Q: Here are a pyridoxamine 5'-phosphate oxidase from Anaerosporobacter, possibly just one domain of it, and a 65-residue minibinder.

Target: MGQNCERTLTPDEIIWVLDRTNICRLGVAEDNQPFVLPMFYTYCANPDQITFRLLSRTNGLKMRCISVNGLVCIEVDIPVNGGFASVIGFGNAIIRCIGVDDCYNRRDEIEVCVFDITGRFYPSCL

Starting binder: MYEIYATATDDDGIEYDVWIRLVIVDGRVNALIRATSPDGVYWYVAKGRMDDDGRITLTIWDASN

Predicted complex (target, then binder):
């Protein structure tokens, strides 16, 4: 991955980045007010669809997502030799309660079905 | 996608009900883990690989907060 020029990541390199870390940054908006929140994630990359599943701690985020229509952005980045690699995905979010019977454990899952995903390498010395 | 239900006991004798949701695509494993005890509910995310023999190796992170 380490390079001396800024470039676009391949699909395989995007997956490689997603496999190397456990935290993403979720971008949401409510009435033109942006929020960026760190969240633990898992993902599934089928041939036609990448889906992120984000572990949410509070119901406040769920209400804000409903208020601003489920369009969201996810960013993941990692340091690599000579710079860093960054992945940005855009998708539609759905909030689900995780648990057999209830949401009393105060955990939701934000499922993001990605419709556009790109990755970039950024050199540190350029 | 697979669901696994198990019990576990830690070194202090605390028993946990463990739920694991496991997704495997092209040998890449992603898992969400919930461990429930009388003292609380703990969440973990895990990532890893499944080899050709079906052995799964995971790195696990505490995601309780």
């Amino acid at each position: 991955m380490g390079q001396n020029c800024e470039r676009t990541l391949t699909p395989d390199e995007i997956i490689w980045v997603l496999d190397r870390t456990n935290i993403c940054r979720l971008g949401v908006a409510e009435d033109n007010q942006p929020f960026v929140l760190p969240m633990f994630y898992t993902y599934c990359a089928n041939p036609d669809q990448i889906t992120f599943r984000l572990l949410s701690r509070t119901n406040g985020l769920k209400m804000r997502c409903i208020s601003v229509n489920g369009l969201v952005c996810i960013e993941v980045d990692i340091p690599v030799n000579g710079g860093f690699a960054s992945v940005i995905g855009f998708g539609n979010a759905i909030i689900r309660c995780i648990g057999v019977d209830d949401c009393y454990n105060r955990r939701d899952e934000i499922e993001v079905c990605v419709f556009d995903i790109t990755g970039r390498f950024y050199p540190s010395c350029l | 996608m697979y669901e696994i239900y198990a019990t576990a006991t830690d070194d202090d004798g605390i028993e946990y009900d463990v739920w694991i949701r496991l997704v495997i695509v092209d040998g890449r494993v992603n898992a969400l883990i919930r461990a429930t005890s009388p003292d609380g509910v703990y969440w973990y995310v895990a990532k890893g690989r499944m080899d050709d023999d079906g052995r799964i190796t995971l790195t696990i992170w505490d995601a309780s907060n």

How does the starting design sit?

A: The binder lays its strands against a site made largely of target strands, with a helix alongside. Binder N30 hydrogen-bonds to the backbone of target Y43, and binder K47 to the target's Y41 and the backbone of L18 and T21. The binder's R21 and R49 form salt bridges with target E109 and D19, while its R28, L32, W43, V45 and W61 provide packing. All structures and outcomes here are computed, with each replacement's effect inferred from a modelled interface rather than measured.

Q: Is the binder candidate N30A/A31L/D62E predicted to enhance binding?

A: No, predicted binding falls sharply, and no reliable pose emerges. Binder N30, on the third strand, packs against target T42 and Y43, and alanine cannot make its side-chain hydrogen bonds. Binder A31 and D62 only graze the target, so N30A is the natural suspect, though it is not tested alone.

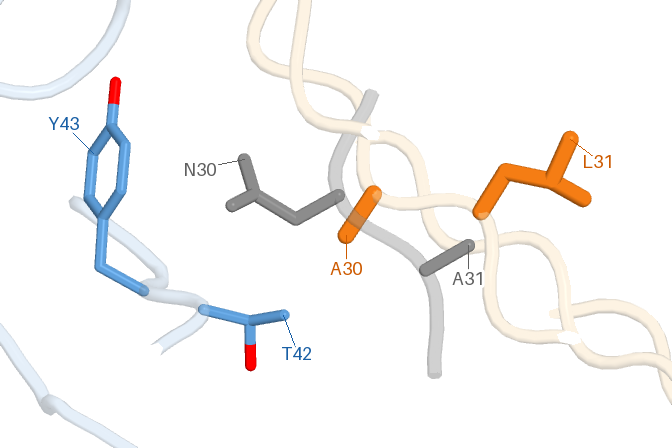
N30A and A31L laid onto the earlier pose near target T42 and Y43, with old side chains gray, new ones orange and target residues blue. These views use one predicted model apiece and draw its polar contacts as dashes; the text goes by what most predictions agree on, which may be fewer bonds.

Q: Is V23T harmful or helpful to the complex?

A: Helpful, by the prediction, and it becomes the incumbent, the best design so far. On the binder's second strand, valine packs against target C44, whereas threonine only brushes Y43 and C44. Elsewhere, binder W61 gains target T21, binder V45 loses target F40, and binder A63 loses its hydrogen bond to target R107. A polar group of similar size may suit this spot, but the contacts do not explain the gain.

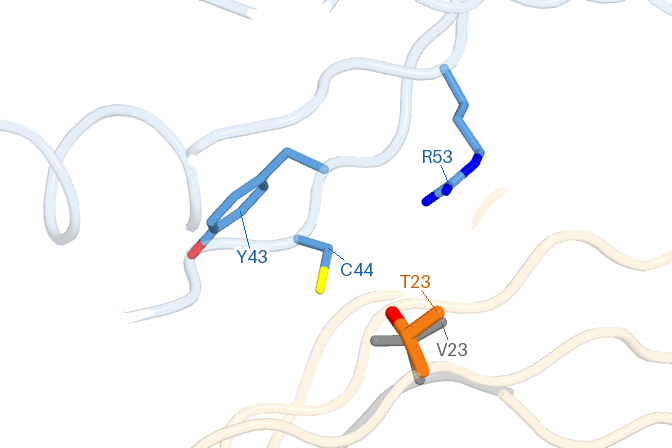
V23T with target Y43, C44 and R53.

Q: Does M1V/R21W compromise recognition of the target?

A: Yes, predicted recognition is severely compromised, with no dependable placement. Binder M1 hardly reaches the target, but binder R21 pairs with target E109, despite the like charge of target R53 nearby. Tryptophan removes that salt bridge and adds bulk, a plausible cause, although M1V may contribute.

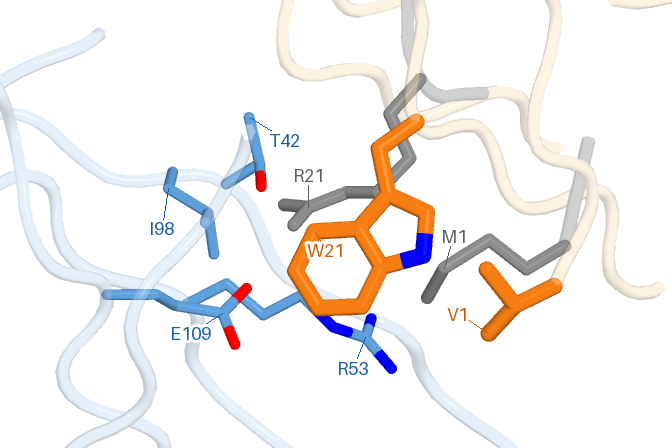
R21W and M1V with target T42, R53, I98 and E109.

Q: Does K47R show enhanced predicted affinity over the incumbent?

A: No, it is diminished. From the binder's fourth strand, arginine still packs on target D19 and Y41, reaches Y43 and keeps the hydrogen bond to the T21 backbone. It loses the bonds to L18 and Y41. Positive charge alone seems insufficient, and lysine's compact tip probably fits this cluster of acceptors better.

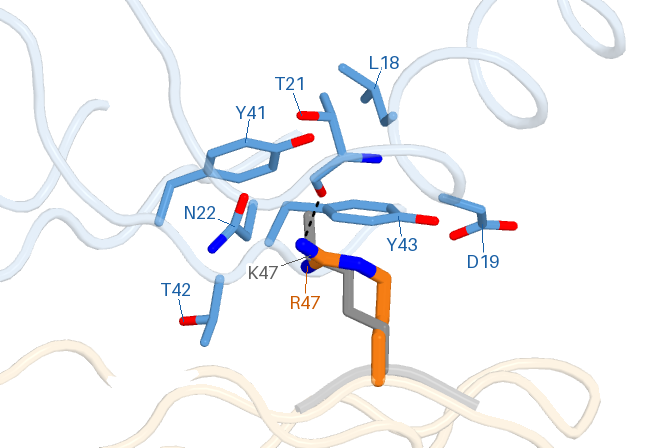
K47R among target L18, D19, T21, Y41 and Y43.

Q: Is T23L predicted to bind the target more strongly?

A: No, it appears to bind more weakly. Binder T23 lightly touches target Y43 and C44, while leucine packs against target R53 instead. A longer, greasy side chain may be a poor neighbour for that charged residue.

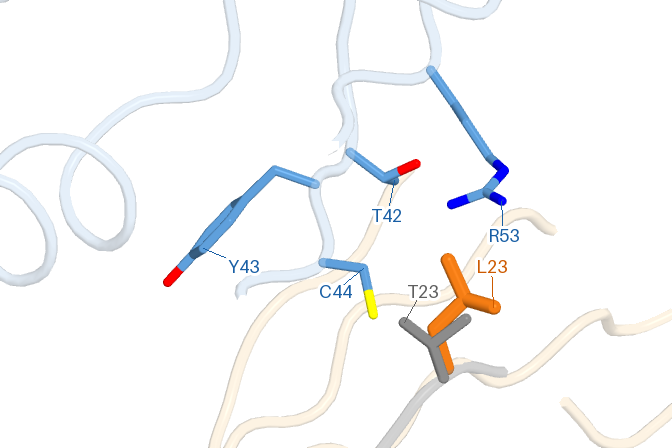
T23L with target T42, Y43, C44 and R53.

Q: Should R28F/K47L enhance binding?

A: No, modelled binding drops steeply and the pose becomes uncertain. In the incumbent, binder R28 packs on target I15 and hydrogen-bonds to the backbone of target A45. Neither phenylalanine there nor leucine in place of binder K47 can donate a side-chain hydrogen bond. Both polar attachments go together, so the blame cannot be divided.

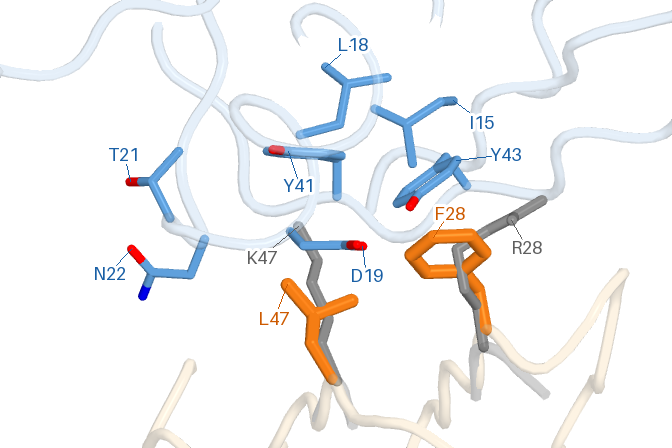
K47L and R28F laid onto the earlier pose near target I15, L18, T21 and Y41.

Q: Is M1W/T23Y/K47M harmful or helpful?

A: Very harmful, in the prediction. Binder W1 finds no lasting contact, and binder Y23 packs on target R53, as leucine does. Binder M47 lies against target Y41, T42 and Y43 without lysine's hydrogen bonds, and binder R28 loses its hold on target I15 and A45. Packing apparently cannot make up for those losses, though no single replacement is isolated.

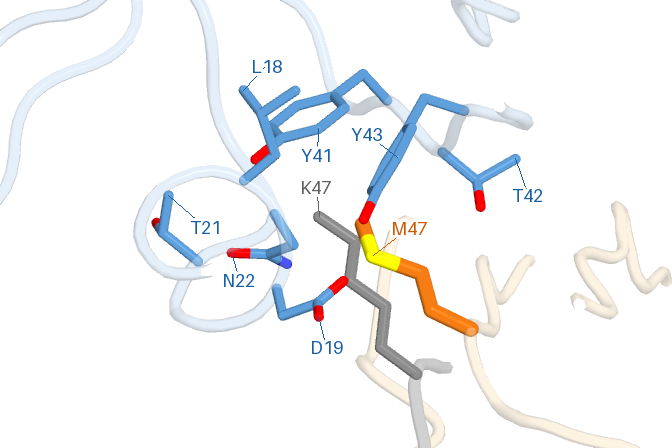
K47M with target L18, T21, Y41, T42 and Y43.

Q: Does A31H compromise recognition?

A: Yes, the modelled recognition is poorer. At this third-strand position, alanine and histidine both merely skim target T42. Binder R21 gains a hydrogen bond to that residue and binder T23 packs on target C44, while binder K47 stops packing on target Y41. These mixed, indirect shifts offer no clear explanation.

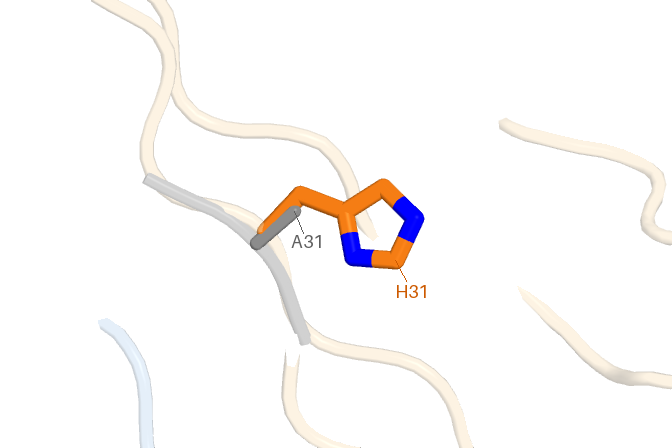
A31H, with no target residue close enough to be drawn.

Q: Does L32R improve on the incumbent's expected affinity?

A: No, expected affinity is greatly diminished. Binder L32, on the third strand, packs against target L55. Arginine keeps that contact and adds a hydrogen bond to the target's R53 backbone and a salt bridge with its E109. The new contacts look attractive and do not account for the drop. One possibility is the cost of burying another positive charge near binder R21 and target R53.

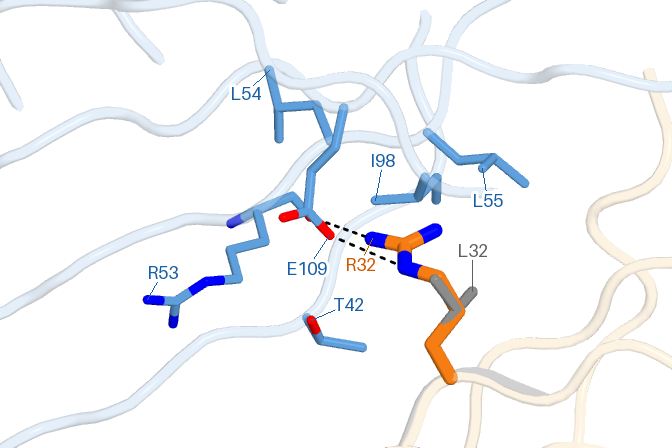
L32R with target R53, L55, I98 and E109.

Q: Is I14V/N65P predicted to bind more strongly?

A: Yes, it appears to, and it becomes the incumbent. Binder position 14 makes no consistent target contact with either residue. At the binder's C terminus, N65 grazes target F40 and R57, whereas proline packs on target R107. The backbone hydrogen bond to R107 passes from binder S64 to A63, and binder W43 loses target L55. Proline may steady the tail, but I14V could share the credit.

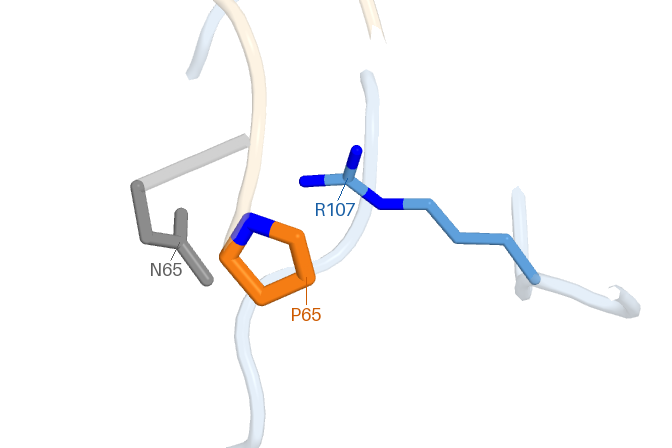
N65P beside target R107, with the old binder laid onto the new pose.

Q: Does L32N/V45F enhance binding in the model?

A: No, predicted binding is much reduced, and the binder has no convincing position. Asparagine puts a polar group where binder L32 meets the hydrophobic target L55. Phenylalanine puts a large ring where binder V45, on the fourth strand, rests on target T42. Either lost packing or crowding could be responsible.

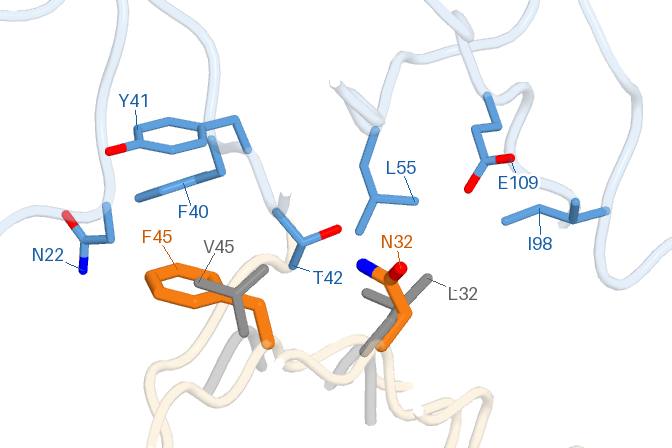
V45F and L32N with target F40, Y41, T42 and L55.

Q: Is A31F/V45I harmful or helpful?

A: Neither; it is predicted to be roughly neutral, so the incumbent stays. Binder I45 extends valine's contact with target T42 to N22, F40 and Y41, while binder F31 only skims T42. As with A31H, binder R21 gains a hydrogen bond to target T42 and binder K47 loses packing on target Y41. The replacements may offset each other, or both may matter little.

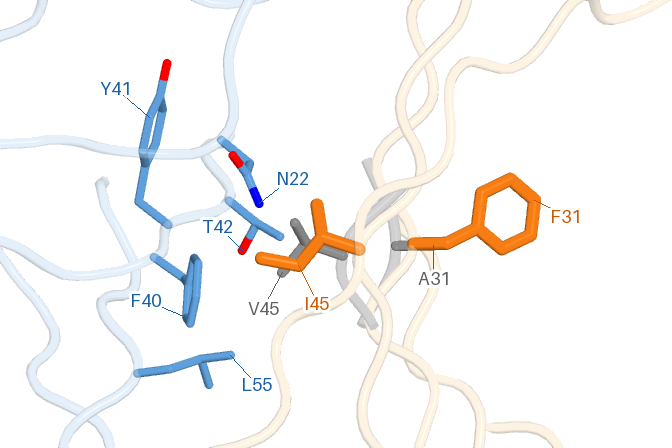
V45I and A31F with target N22, F40, Y41 and T42.

Q: Does R34V/P38E/V45I compromise recognition?

A: No, predicted recognition improves, and this candidate takes over as incumbent. Binder R34, on the third strand, gives up a salt bridge with target D101 and packing on N105, and the valine packs on target V100. Binder I45 touches target N22 as well as T42, loop position 38 stays out of steady contact, and binder L32 leaves target L55. Better hydrophobic fit is a reasonable inference, but none of the three is tested alone.

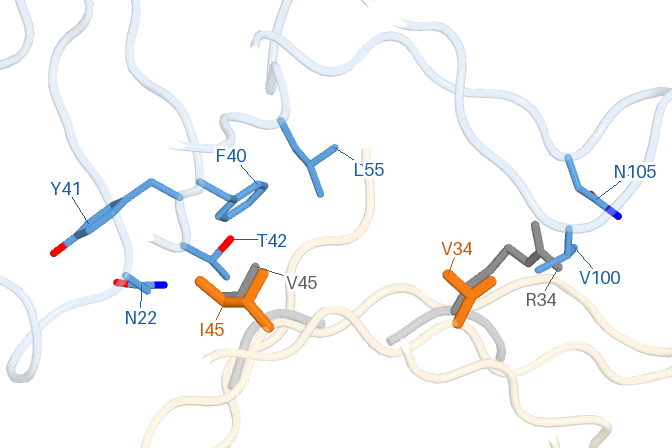
V45I and R34V with target N22, T42, V100 and N105.

Q: Does R21N/A31E/W61F show enhanced affinity over the incumbent?

A: No, computed affinity is far lower, with no trustworthy pose. Asparagine cannot keep binder R21's salt bridge to target E109. Phenylalanine offers less surface than binder W61, which lies on target T21 and N22 from the fifth strand, and glutamate adds charge at a position that hardly meets the target. Any of these could contribute.

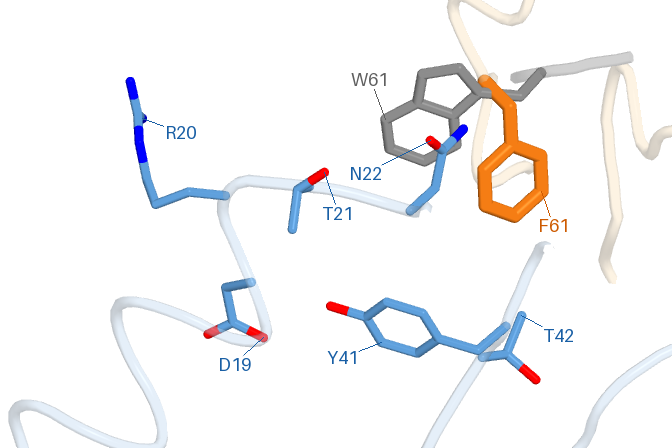
W61F with target D19, R20, T21 and N22.

Q: Is W43K/K47V/W61S predicted to bind more strongly?

A: No, it appears to bind far more weakly, and its placement is unresolved. The candidate removes the ring of binder W43 from target I98 and R107, and that of binder W61 from target T21 and N22. Valine also lacks the reach and hydrogen bonds of binder K47. So much changes that the individual costs are unknown.

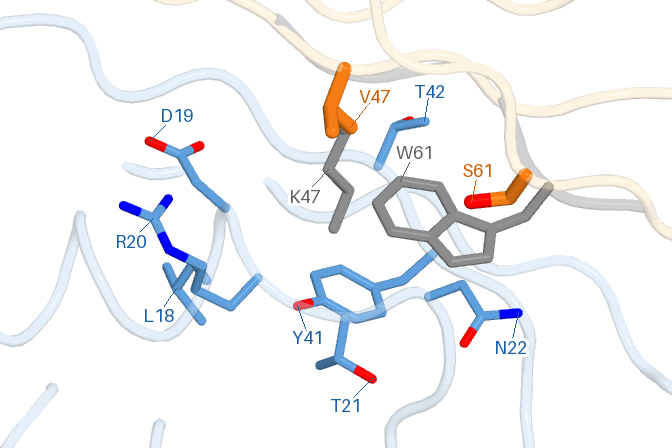
K47V and W61S laid onto the earlier pose near target L18, T21, N22 and Y41.

Q: Is K47F/D62N/A63V expected to enhance binding?

A: No, expected binding is greatly reduced, without a settled pose. Binder D62 only brushes target N22 and F40. Binder A63 packs on F40 and bonds through its backbone to target R107, an arrangement valine might crowd. Phenylalanine cannot supply binder K47's hydrogen bonds, which is the likeliest problem given that even arginine fares worse there.

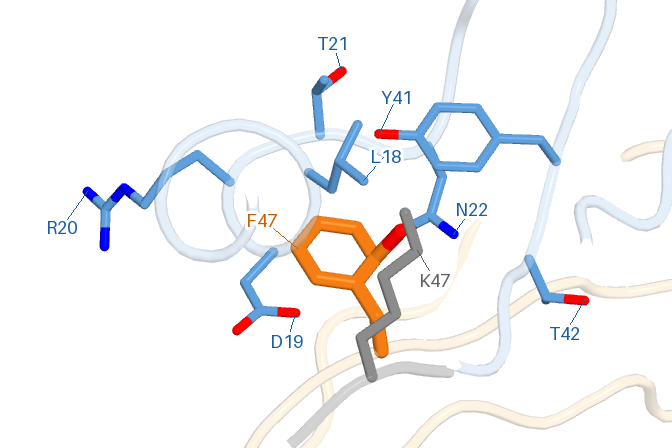
K47F with target L18, D19, T21 and Y41.

Q: Is R21H/R28S harmful or helpful?

A: The prediction is strongly harmful, and no clear docking emerges. Histidine is shorter than binder R21 and mostly uncharged, making it a poor partner for target E109. Serine is probably too short to span target I15 and the A45 backbone as binder R28 does. Either loss could matter.

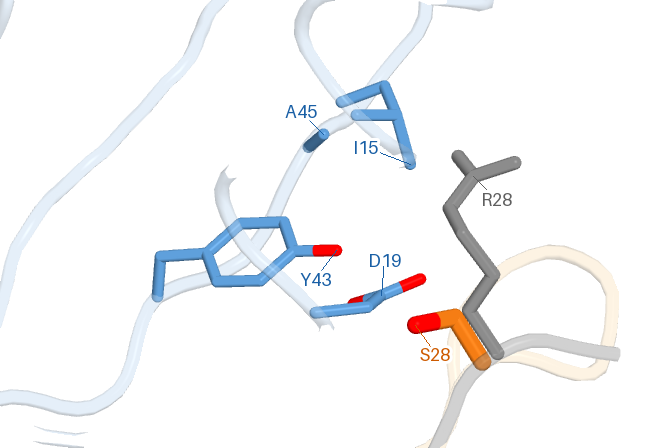
R28S with target I15, D19, Y43 and A45.

Q: Does R28E compromise recognition?

A: Yes, predicted recognition is badly compromised, and this one replacement leaves no credible pose. Glutamate cannot donate binder R28's hydrogen bond to the target A45 backbone, offers less chain to lay against target I15, and may be repelled by target D19. Phenylalanine and serine would also lose arginine's long-reaching donor, which fits the results for those candidates.

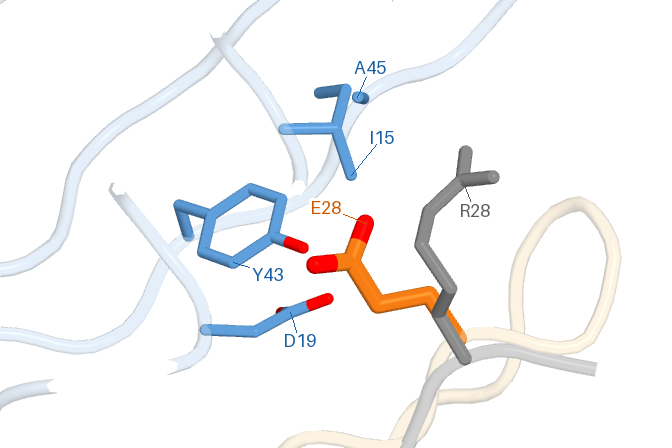
R28E laid onto the earlier pose near target I15, D19, Y43 and A45.

Q: Which design is best overall?

A: The one carrying I14V/V23T/R34V/P38E/V45I/N65P. It is predicted to bind far better than the start, and its modelled interface is confident.

Final binder: MYEIYATATDDDGVEYDVWIRLTIVDGRVNALIVATSEDGVYWYIAKGRMDDDGRITLTIWDASP

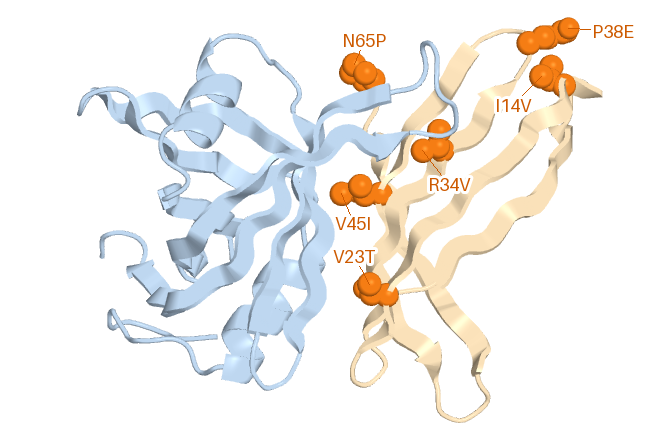
The whole final complex, with the target pale blue, the binder pale orange and side chains that differ from the start as orange spheres.

Q: What does this target want from a binder?

A: The predictions favor well-placed hydrogen-bond donors. The clearest cases are lysine at binder position 47, for target L18, T21 and Y41, and arginine at 28, for target I15 and A45. They also favor keeping binder N30 against the target Y43 backbone and binder R21 opposite target E109, although those change only alongside other replacements.

Around these, the best design uses hydrophobic packing: binder W43 on target I98 and R107, W61 on target T21 and N22, I45 on target N22 and T42, V34 on target V100, and P65 on target R107. Evidence for these also comes from combined replacements. Binder position 23, beside target C44, does best with a small threonine.

The predictions argue against replacing binder K47, even with arginine, and against an acid at binder position 28, longer side chains at 23, histidine at 31 or arginine at 32. Extra contacts alone are a poor guide, since L32R gains them and still loses heavily in predicted binding.